Client: The target is a DUF721 domain-containing protein from a Saprospirales bacterium: MMFKKSNEQKLGDILKQFSSKRKIKPGYDQYRVKKWWHENMGGMINEQTSGIYLKHKALYISVSSASLRSELNMSRDALREKINRELDGEVVEKIIVR

The starting minibinder is: QSELSEAKQLMEKLGEEHRKEFARELLEFMNMFRKFIRRQIREALKKDPSIPESEIYRRYRKKFEKLFKEFLEIFKNYPNQ

Predicted starting complex, target first:
């Protein structure tokens, strides 16, 4: 899909559109999810997050706190929906907390 | 050109198979951006036939730098096999 003309915001989408039907899309999606996590989950959750990666639309989250693990497990669907909404796509199909 | 230097540095850190993929994707990314800029030049000339092309390149320089760095981040976080 070509960029829409006339709008500076459309330039901001160039990498998303470039990536959308290419082999690099999984890497781009992982970059975006990792960035989103860092920017949106706050310092305490990030400090307790020992690993995060996206493989085949499954988001793997490794945490060092049993209470955080329990909270994330209870919130998987809401978290998935929020991530997909804010990244404007079907980036994550399921979340696996470890 | 600092972008070429950044691309070479990343390429040196990538494995051989990933280097070929990076080089192909980089070329396609640059071609897509070049086509975008050519379109902006045509549209600007329609509105102001006297505008120099260098002004259009100047307007998009910082935006290109940001997009290029984001493009490179894709390969720094390349998925494990």
């Amino acid at each position: 899909m070509m960029f829409k003309k006339s709008n500076e915001q459309k330039l901001g989408d160039i990498l998303k559109q470039f990536s959308s039907k290419r082999k690099i899309k999984p890497g781009y999606d992982q970059y975006r999810v990792k960035k989103w996590w860092h920017e949106n989950m706050g310092g305490m959750i990030n400090e307790q997050t020992s690993g995060i990666y996206l493989k085949h639309k499954a988001l793997y989250i490794s945490v060092s706190s049993a209470s955080l693990r329990s909270e994330l497990n209870m919130s998987r669907d809401a978290l998935r929906e929020k991530i997909n909404r804010e990244l404007d796509g079907e980036v994550v199909e399921k979340i696996i907390v470890r | 050109q600092s972008e070429l230097s950044e691309a070479k540095q990343l390429m040196e850190k990538l494995g051989e198979e990933h280097r070929k993929e990076f080089a192909r994707e980089l070329l396609e990314f640059m071609n897509m951006f070049r086509k975008f800029i050519r379109r902006q030049i045509r549209e600007a000339l329609k509105k102001d036939p006297s505008i120099p092309e260098s002004e259009i390149y100047r307007r998009y320089r910082k935006k290109f730098e940001k997009l290029f760095k984001e493009f490179l981040e894709i390969f720094k976080n390349y998925p494990n096999q």

Consultant: All structures and binding outcomes here are computed, not measured.

Client: Summarise the predicted binding consequence of E70K with F75L.

Consultant: Greatly reduced binding. In the starting binder, Glu70 rests against target Tyr31 and Phe75 against target Ile24. The candidate has no reliable pose, so either the reversed charge or the lost ring could be responsible. The starting design remains the running best.

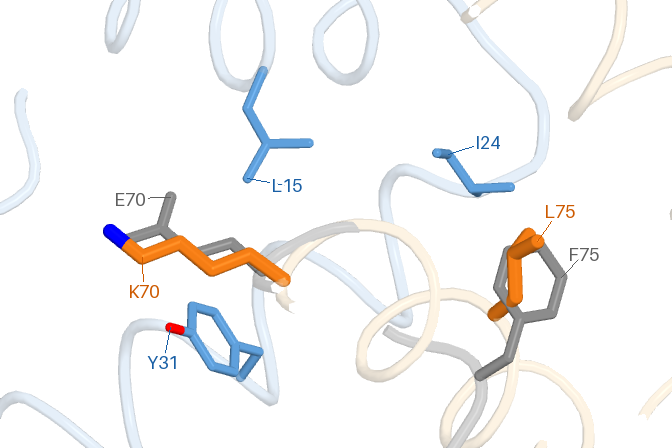
E70K and F75L near target Leu15, Ile24 and Tyr31, with old side chains gray, new ones orange and target residues blue. Throughout, dashed lines are the polar contacts of just the one model drawn; the text goes by what most predictions agree on, which may be fewer bonds.

Client: Would you expect L4E, F71L and Y78Q to loosen the binder's hold?

Consultant: No, the predicted hold tightens. Binder loop residue Tyr78 has no stable contact, whereas Gln78 lies against target Ile24 and Gly27 and hydrogen-bonds to the backbone of Lys23 and Gly27. Binder Leu71 keeps target Phe18 but gives up Leu15, and position 4 stays off the interface. The amide's new bonds plausibly help, though nothing isolates them. All three substitutions carry forward.

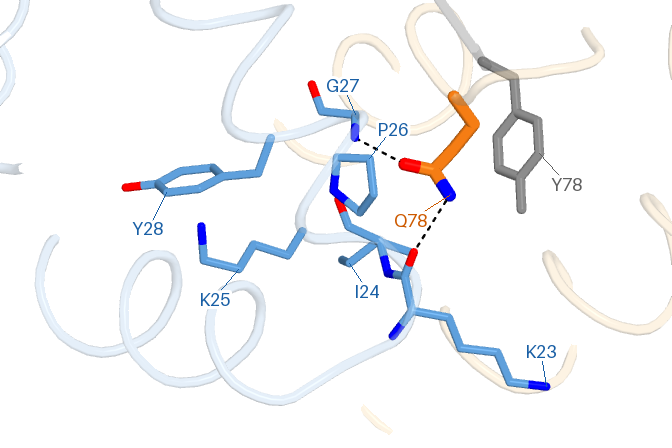
Y78Q beside the target stretch from Lys23 to Tyr28.

Client: Choose one label for E28M, F29M and Q78N: beneficial, detrimental or neutral.

Consultant: Strongly detrimental, by prediction. Binder Glu28 and Phe29 both meet target Phe18 in the running best. Methionine removes a charge from one and a ring from the other, while Asn78 may be too short to reach the target backbone. With no dependable pose, these remain guesses.

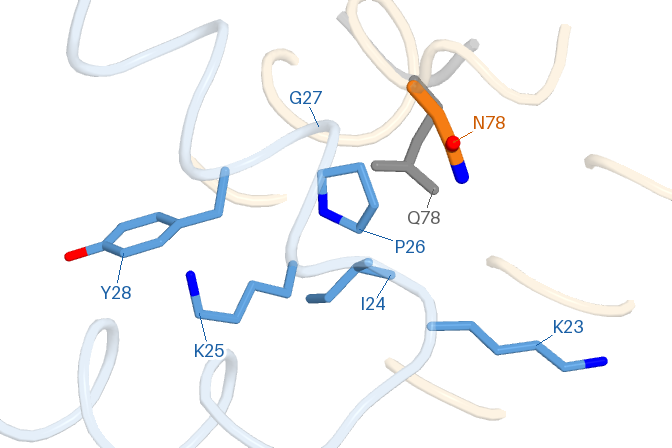
Q78N with target Lys23, Ile24 and Gly27.

Client: Gain, loss or no change from F33L with I74V?

Consultant: A predicted gain. In the binder's second helix, residue 33 moves from target Leu11 to Ile14. In its third, Val74 releases target Leu15 but keeps Ile24, Gly27, Tyr28 and Tyr31. Binder Phe29 also picks up target Ile14 and Leu15, so smaller hydrophobic side chains may let the helices settle better. This becomes the running best.

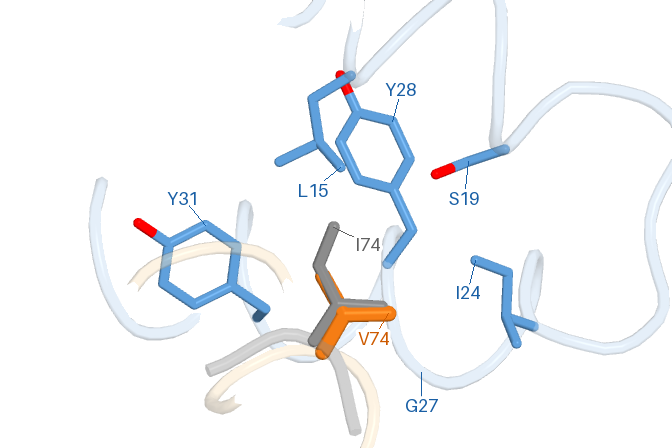
I74V among target Leu15, Ile24, Gly27, Tyr28 and Tyr31.

Client: I'm curious whether K63L, E73V and V74I leave the target bound more firmly than the running best does.

Consultant: No, far less firmly in the prediction, with no trustworthy pose. Leu63 cannot form binder Lys63's salt bridge to target Glu8, and Val73 puts a short, branched group where Glu73 meets target Tyr31. Earlier designs accommodate Ile74, so its return is not an obvious explanation.

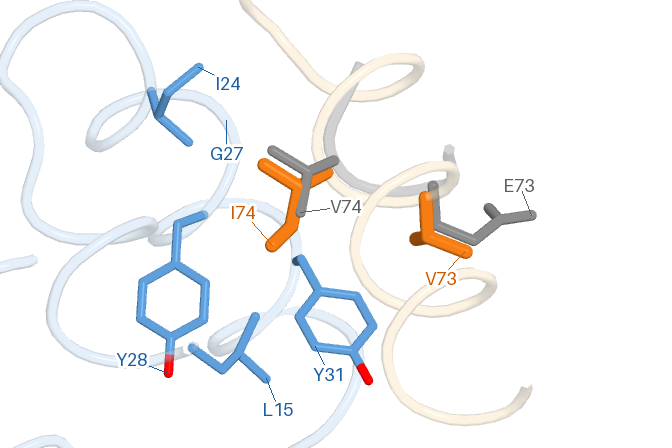
V74I and E73V near target Ile24, Tyr28 and Tyr31.

Client: I only have budget for candidates predicted to improve binding. Does M32L with V74I and Q78L qualify?

Consultant: It doesn't; computed binding falls steeply. Binder Met32 normally lies across target Ile14 and Phe18, and a leucine side chain at 78 cannot make glutamine's hydrogen bonds. That loss may matter, but the placement is too uncertain to apportion blame.

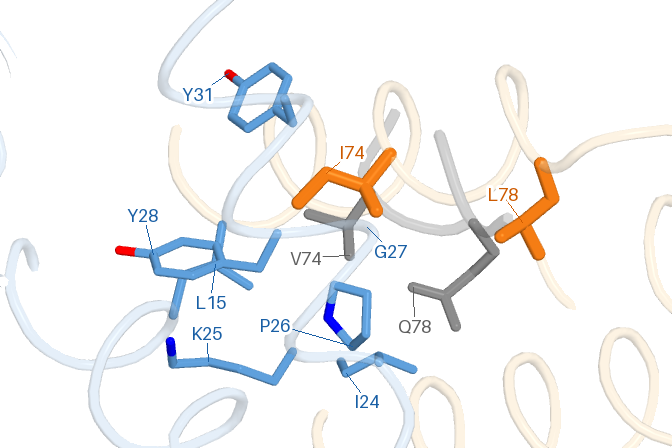
V74I and Q78L overlaid on the earlier design's pose, near target Ile24, Gly27 and Tyr28.

Client: What is the predicted consequence of M32L, R39A and L67T?

Consultant: Reduced binding. Binder Leu32 keeps target Ile14 and Phe18, and Ala39 removes a positive charge close to target Lys10. But Thr67 only grazes target Leu11, which binder Tyr60 also leaves, hydrogen-bonding to target Asn7 instead. Thinner hydrophobic cover on Leu11 may outweigh any relief from repulsion.

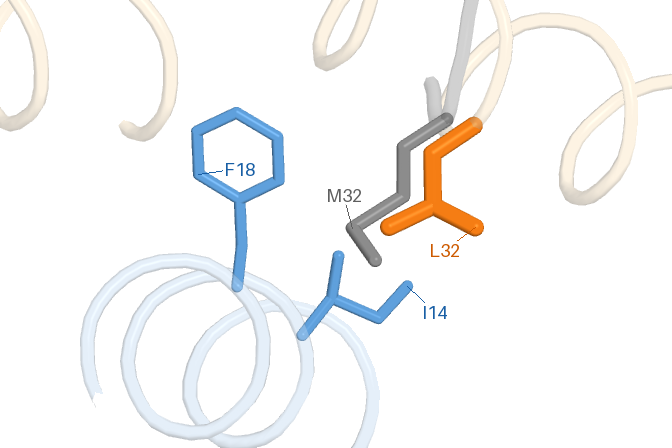
M32L with target Ile14 and Phe18.

Client: Would you expect Y60F to loosen the hold?

Consultant: Yes, the modelled hold loosens drastically, and no credible pose emerges. Binder Tyr60, in the third helix, sits against target Leu11. Phenylalanine keeps the ring and drops only the hydroxyl, so that contact doesn't explain the result, which applies to this particular background.

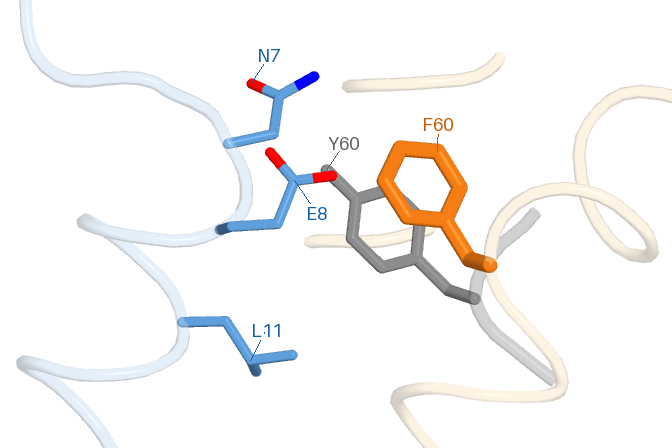
Y60F near target Asn7, Glu8 and Leu11.

Client: Beneficial, detrimental or neutral for E25S with E28Y?

Consultant: Predicted to be very detrimental. Binder Glu25 forms a salt bridge with target Arg22 and touches Phe18 and Ile24, while binder Glu28 also touches Phe18. The candidate cannot be placed with confidence, but removing these acids plausibly suits a target stretch rich in lysine and arginine poorly.

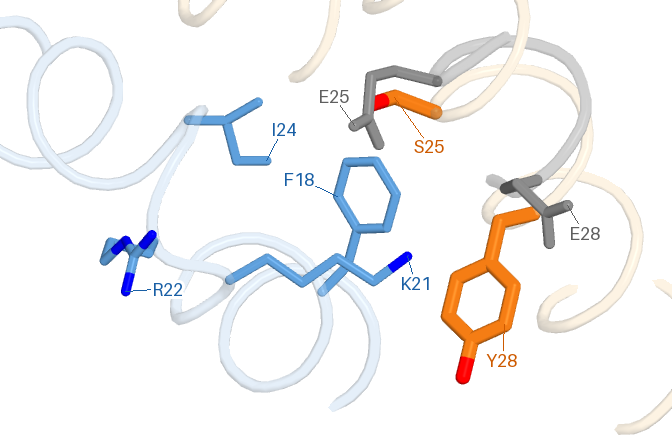
E25S and E28Y with target Phe18, Lys21, Arg22 and Ile24.

Client: Gain, loss or no change from Q40H, E70Y and E73K?

Consultant: A large predicted loss, without a reliable pose. In the running best, binder Gln40 hydrogen-bonds to target Asn7, Glu70 hydrogen-bonds to target Tyr31, and Glu73 leans on that same ring. The substitutions may disrupt those bonds and bring positive charge toward target Arg32 and Lys35.

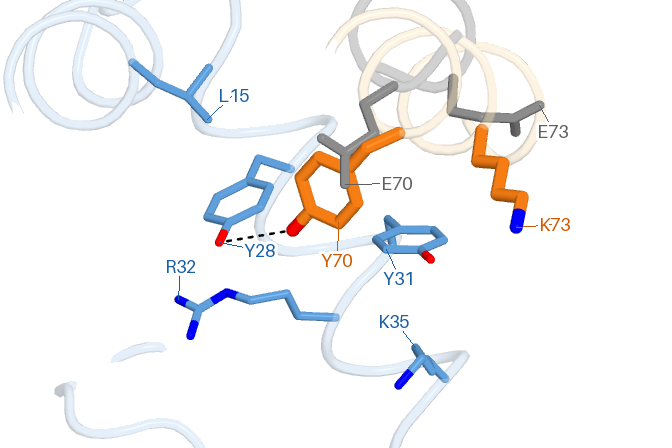
E70Y and E73K near target Tyr31, Arg32 and Lys35.

Client: Do L33I, F64H and N77G leave the target bound more firmly?

Consultant: No, much less firmly as modelled. Glycine removes binder Asn77's side chain, which hydrogen-bonds to target Gln30 and Lys34. His64 puts a polar ring where phenylalanine covers target Leu11, and Ile33 reshapes a contact with target Ile14. Any could contribute, since the new pose is unresolved.

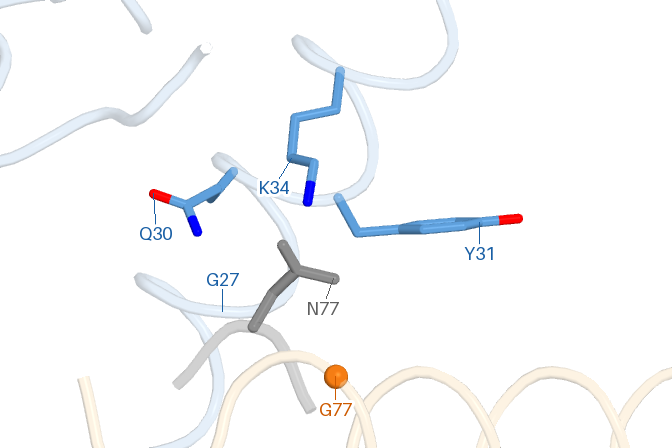
N77G overlaid on the earlier design's pose, with target Gly27, Gln30, Tyr31 and Lys34.

Client: Does F36I with L67Q earn a place in my budget?

Consultant: It doesn't; expected binding drops sharply. Binder Phe36 spans target Leu11 and Ile14, and binder Leu67 also covers Leu11. No convincing pose remains, but a smaller side chain and a polar one probably make poor partners for this greasy patch.

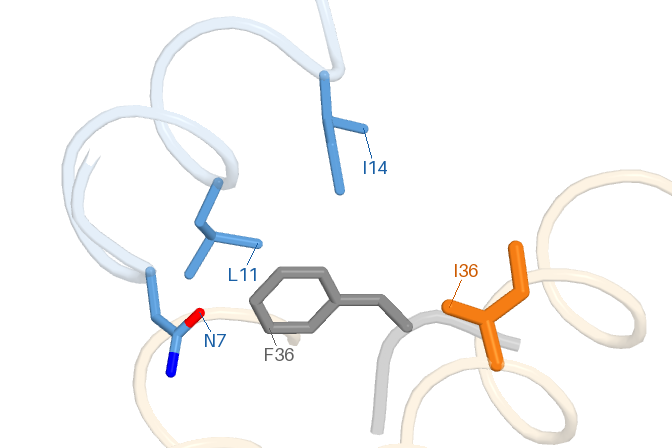
F36I overlaid on the earlier design's pose, with target Asn7, Leu11 and Ile14.

Client: Summarise the predicted effect of E25K, F29S and Q78H.

Consultant: Severely reduced binding, with the pose in doubt. Binder Lys25 would face target Arg22 with a like charge, Ser29 lacks the ring that covers target Ile14, Leu15 and Phe18, and His78 may not reproduce glutamine's backbone bonds. Their shares cannot be separated.

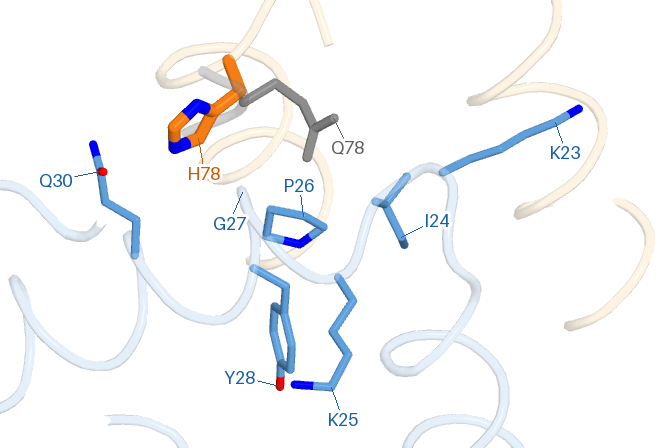
Q78H beside target Lys23, Ile24, Gly27 and Gln30.

Client: Would you expect F22Y to loosen the hold?

Consultant: No, it is predicted to tighten it. Phe22, in the binder's second helix, makes no lasting contact, but Tyr22 settles against target Lys23 and Ile24. Binder Glu21 gains a salt bridge and a backbone hydrogen bond with Lys23, although binder Glu25 loses its bridge to target Arg22 and Gln78 its bond to Lys23. The added hydroxyl may suit this polar edge. This lone substitution earns the credit and joins the running best.

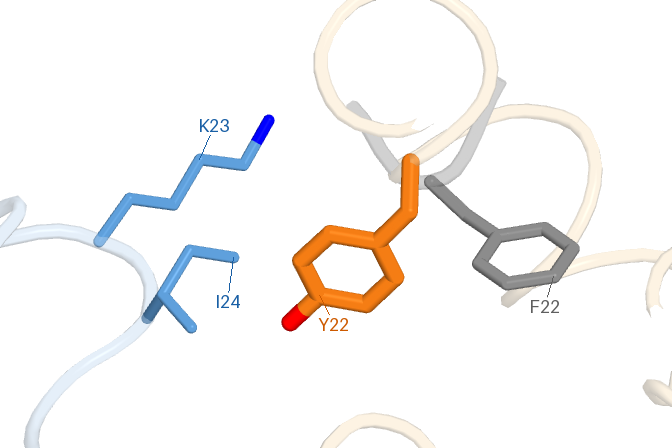
F22Y with target Lys23 and Ile24.

Client: Which label fits F75V: beneficial, detrimental or neutral?

Consultant: Detrimental, in the prediction. Binder Phe75, in the third helix, reaches target Phe18 and Ile24, while Val75 holds on to neither. Valine is hydrophobic too, so reach and ring shape seem to be what is missing.

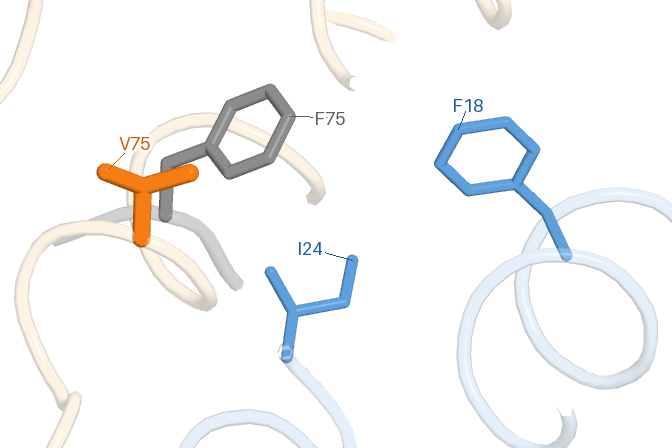
F75V with target Phe18 and Ile24.

Client: Gain, loss or no change from S2T, Y60F and K63A?

Consultant: A computed gain. Binder Phe60 and Ala63 both keep target Leu11 and add Asn7, with Ala63 also meeting Glu8. Binder Arg59 gains a backbone hydrogen bond to target Asn7, and binder Lys66 reaches Glu8. Thr2 stays away from the target. Alanine may let the helix approach more closely than lysine or leucine does. Y60F fares badly alone in an earlier design, so context evidently matters. All three carry forward.

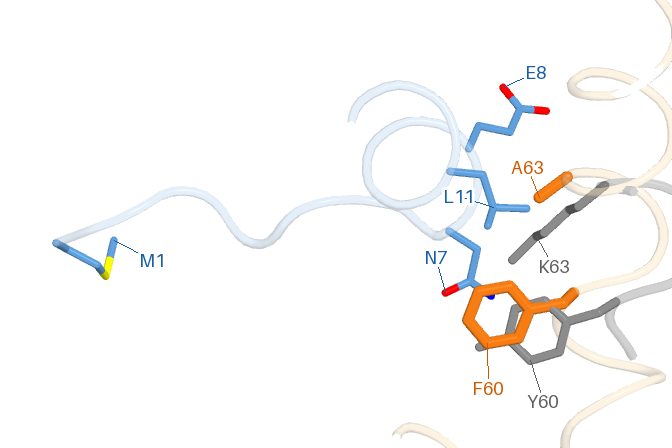
K63A and Y60F with target Asn7, Glu8 and Leu11.

Client: I'd like to know whether L67T, E73I and F75I leave the target bound more firmly.

Consultant: No, less firmly by prediction. Binder Thr67 keeps target Leu11 but loses Leu15, and Ile75 lacks phenylalanine's contact with target Phe18. Binder Ile73 still meets target Tyr31. Reduced hydrophobic coverage is the likely cost, consistent with the other substitutions at 67 and 75.

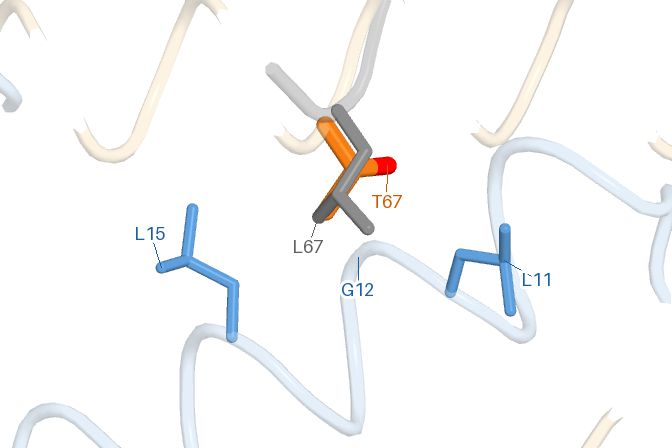
L67T near target Leu11, Gly12 and Leu15.

Client: Does Q1P with Y57R and F75I qualify for my budget?

Consultant: It doesn't; predicted binding goes down a long way. Binder positions 1 and 57 have no steady target contact before or after, and Ile75 again misses target Phe18. Binder Arg59 and Ala63 also lose target Asn7, and Phe60 loses Leu11. Arg57 might disturb that part of the helix, but the contacts don't establish this.

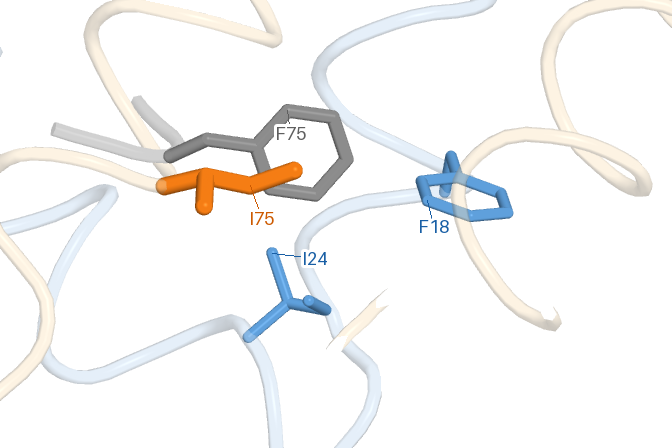
F75I with target Phe18 and Ile24.

Client: Which design comes out best, and what does this target want?

Consultant: The best carries S2T, L4E, F22Y, F33L, Y60F, K63A, F71L, I74V and Y78Q, with a confidently modelled interface and far better predicted binding than the start. Its sequence is: QTEESEAKQLMEKLGEEHRKEYARELLEFMNMLRKFIRRQIREALKKDPSIPESEIYRRFRKAFEKLFKELLEVFKNQPNQ

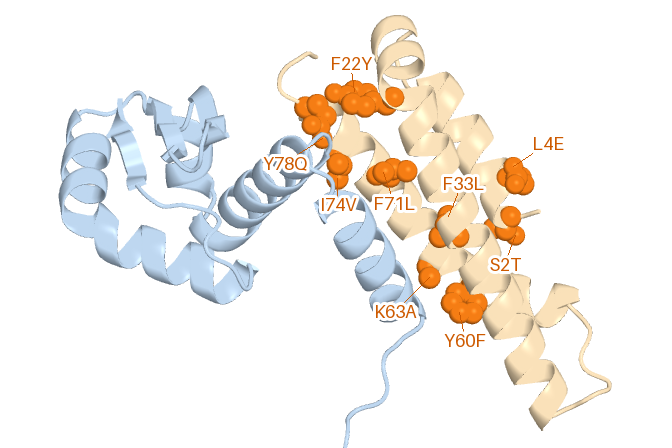
The final complex, with the target pale blue, the binder pale orange and side chains that differ from the start as orange spheres.

The predictions favor hydrophobic cover over target Leu11, Ile14, Leu15 and Phe18, supplied by binder Phe29, Met32, Leu33, Phe36, Phe60, Phe64, Leu67, Leu71 and Phe75. Bigger is not always better, since Ala63 and Val74 both arrive in improved candidates.

Around that core, they favor polar partners: binder Tyr22, Glu21 and Glu25 at target Lys23, Glu28 at target Lys21, Lys66 at target Glu8, and Glu70 and Glu73 at target Tyr31. Binder Asn77 bonds to target Gln30 and Lys34, and Gln78 to the target backbone at Ile24 and Gly27.

They disfavor smaller aliphatic residues at binder position 75, polar ones at 67, and replacing Gln78 or the acids at 25, 28, 70 and 73. Most of that evidence comes from combined substitutions; the clearest individual preferences are tyrosine at 22 and phenylalanine at 75.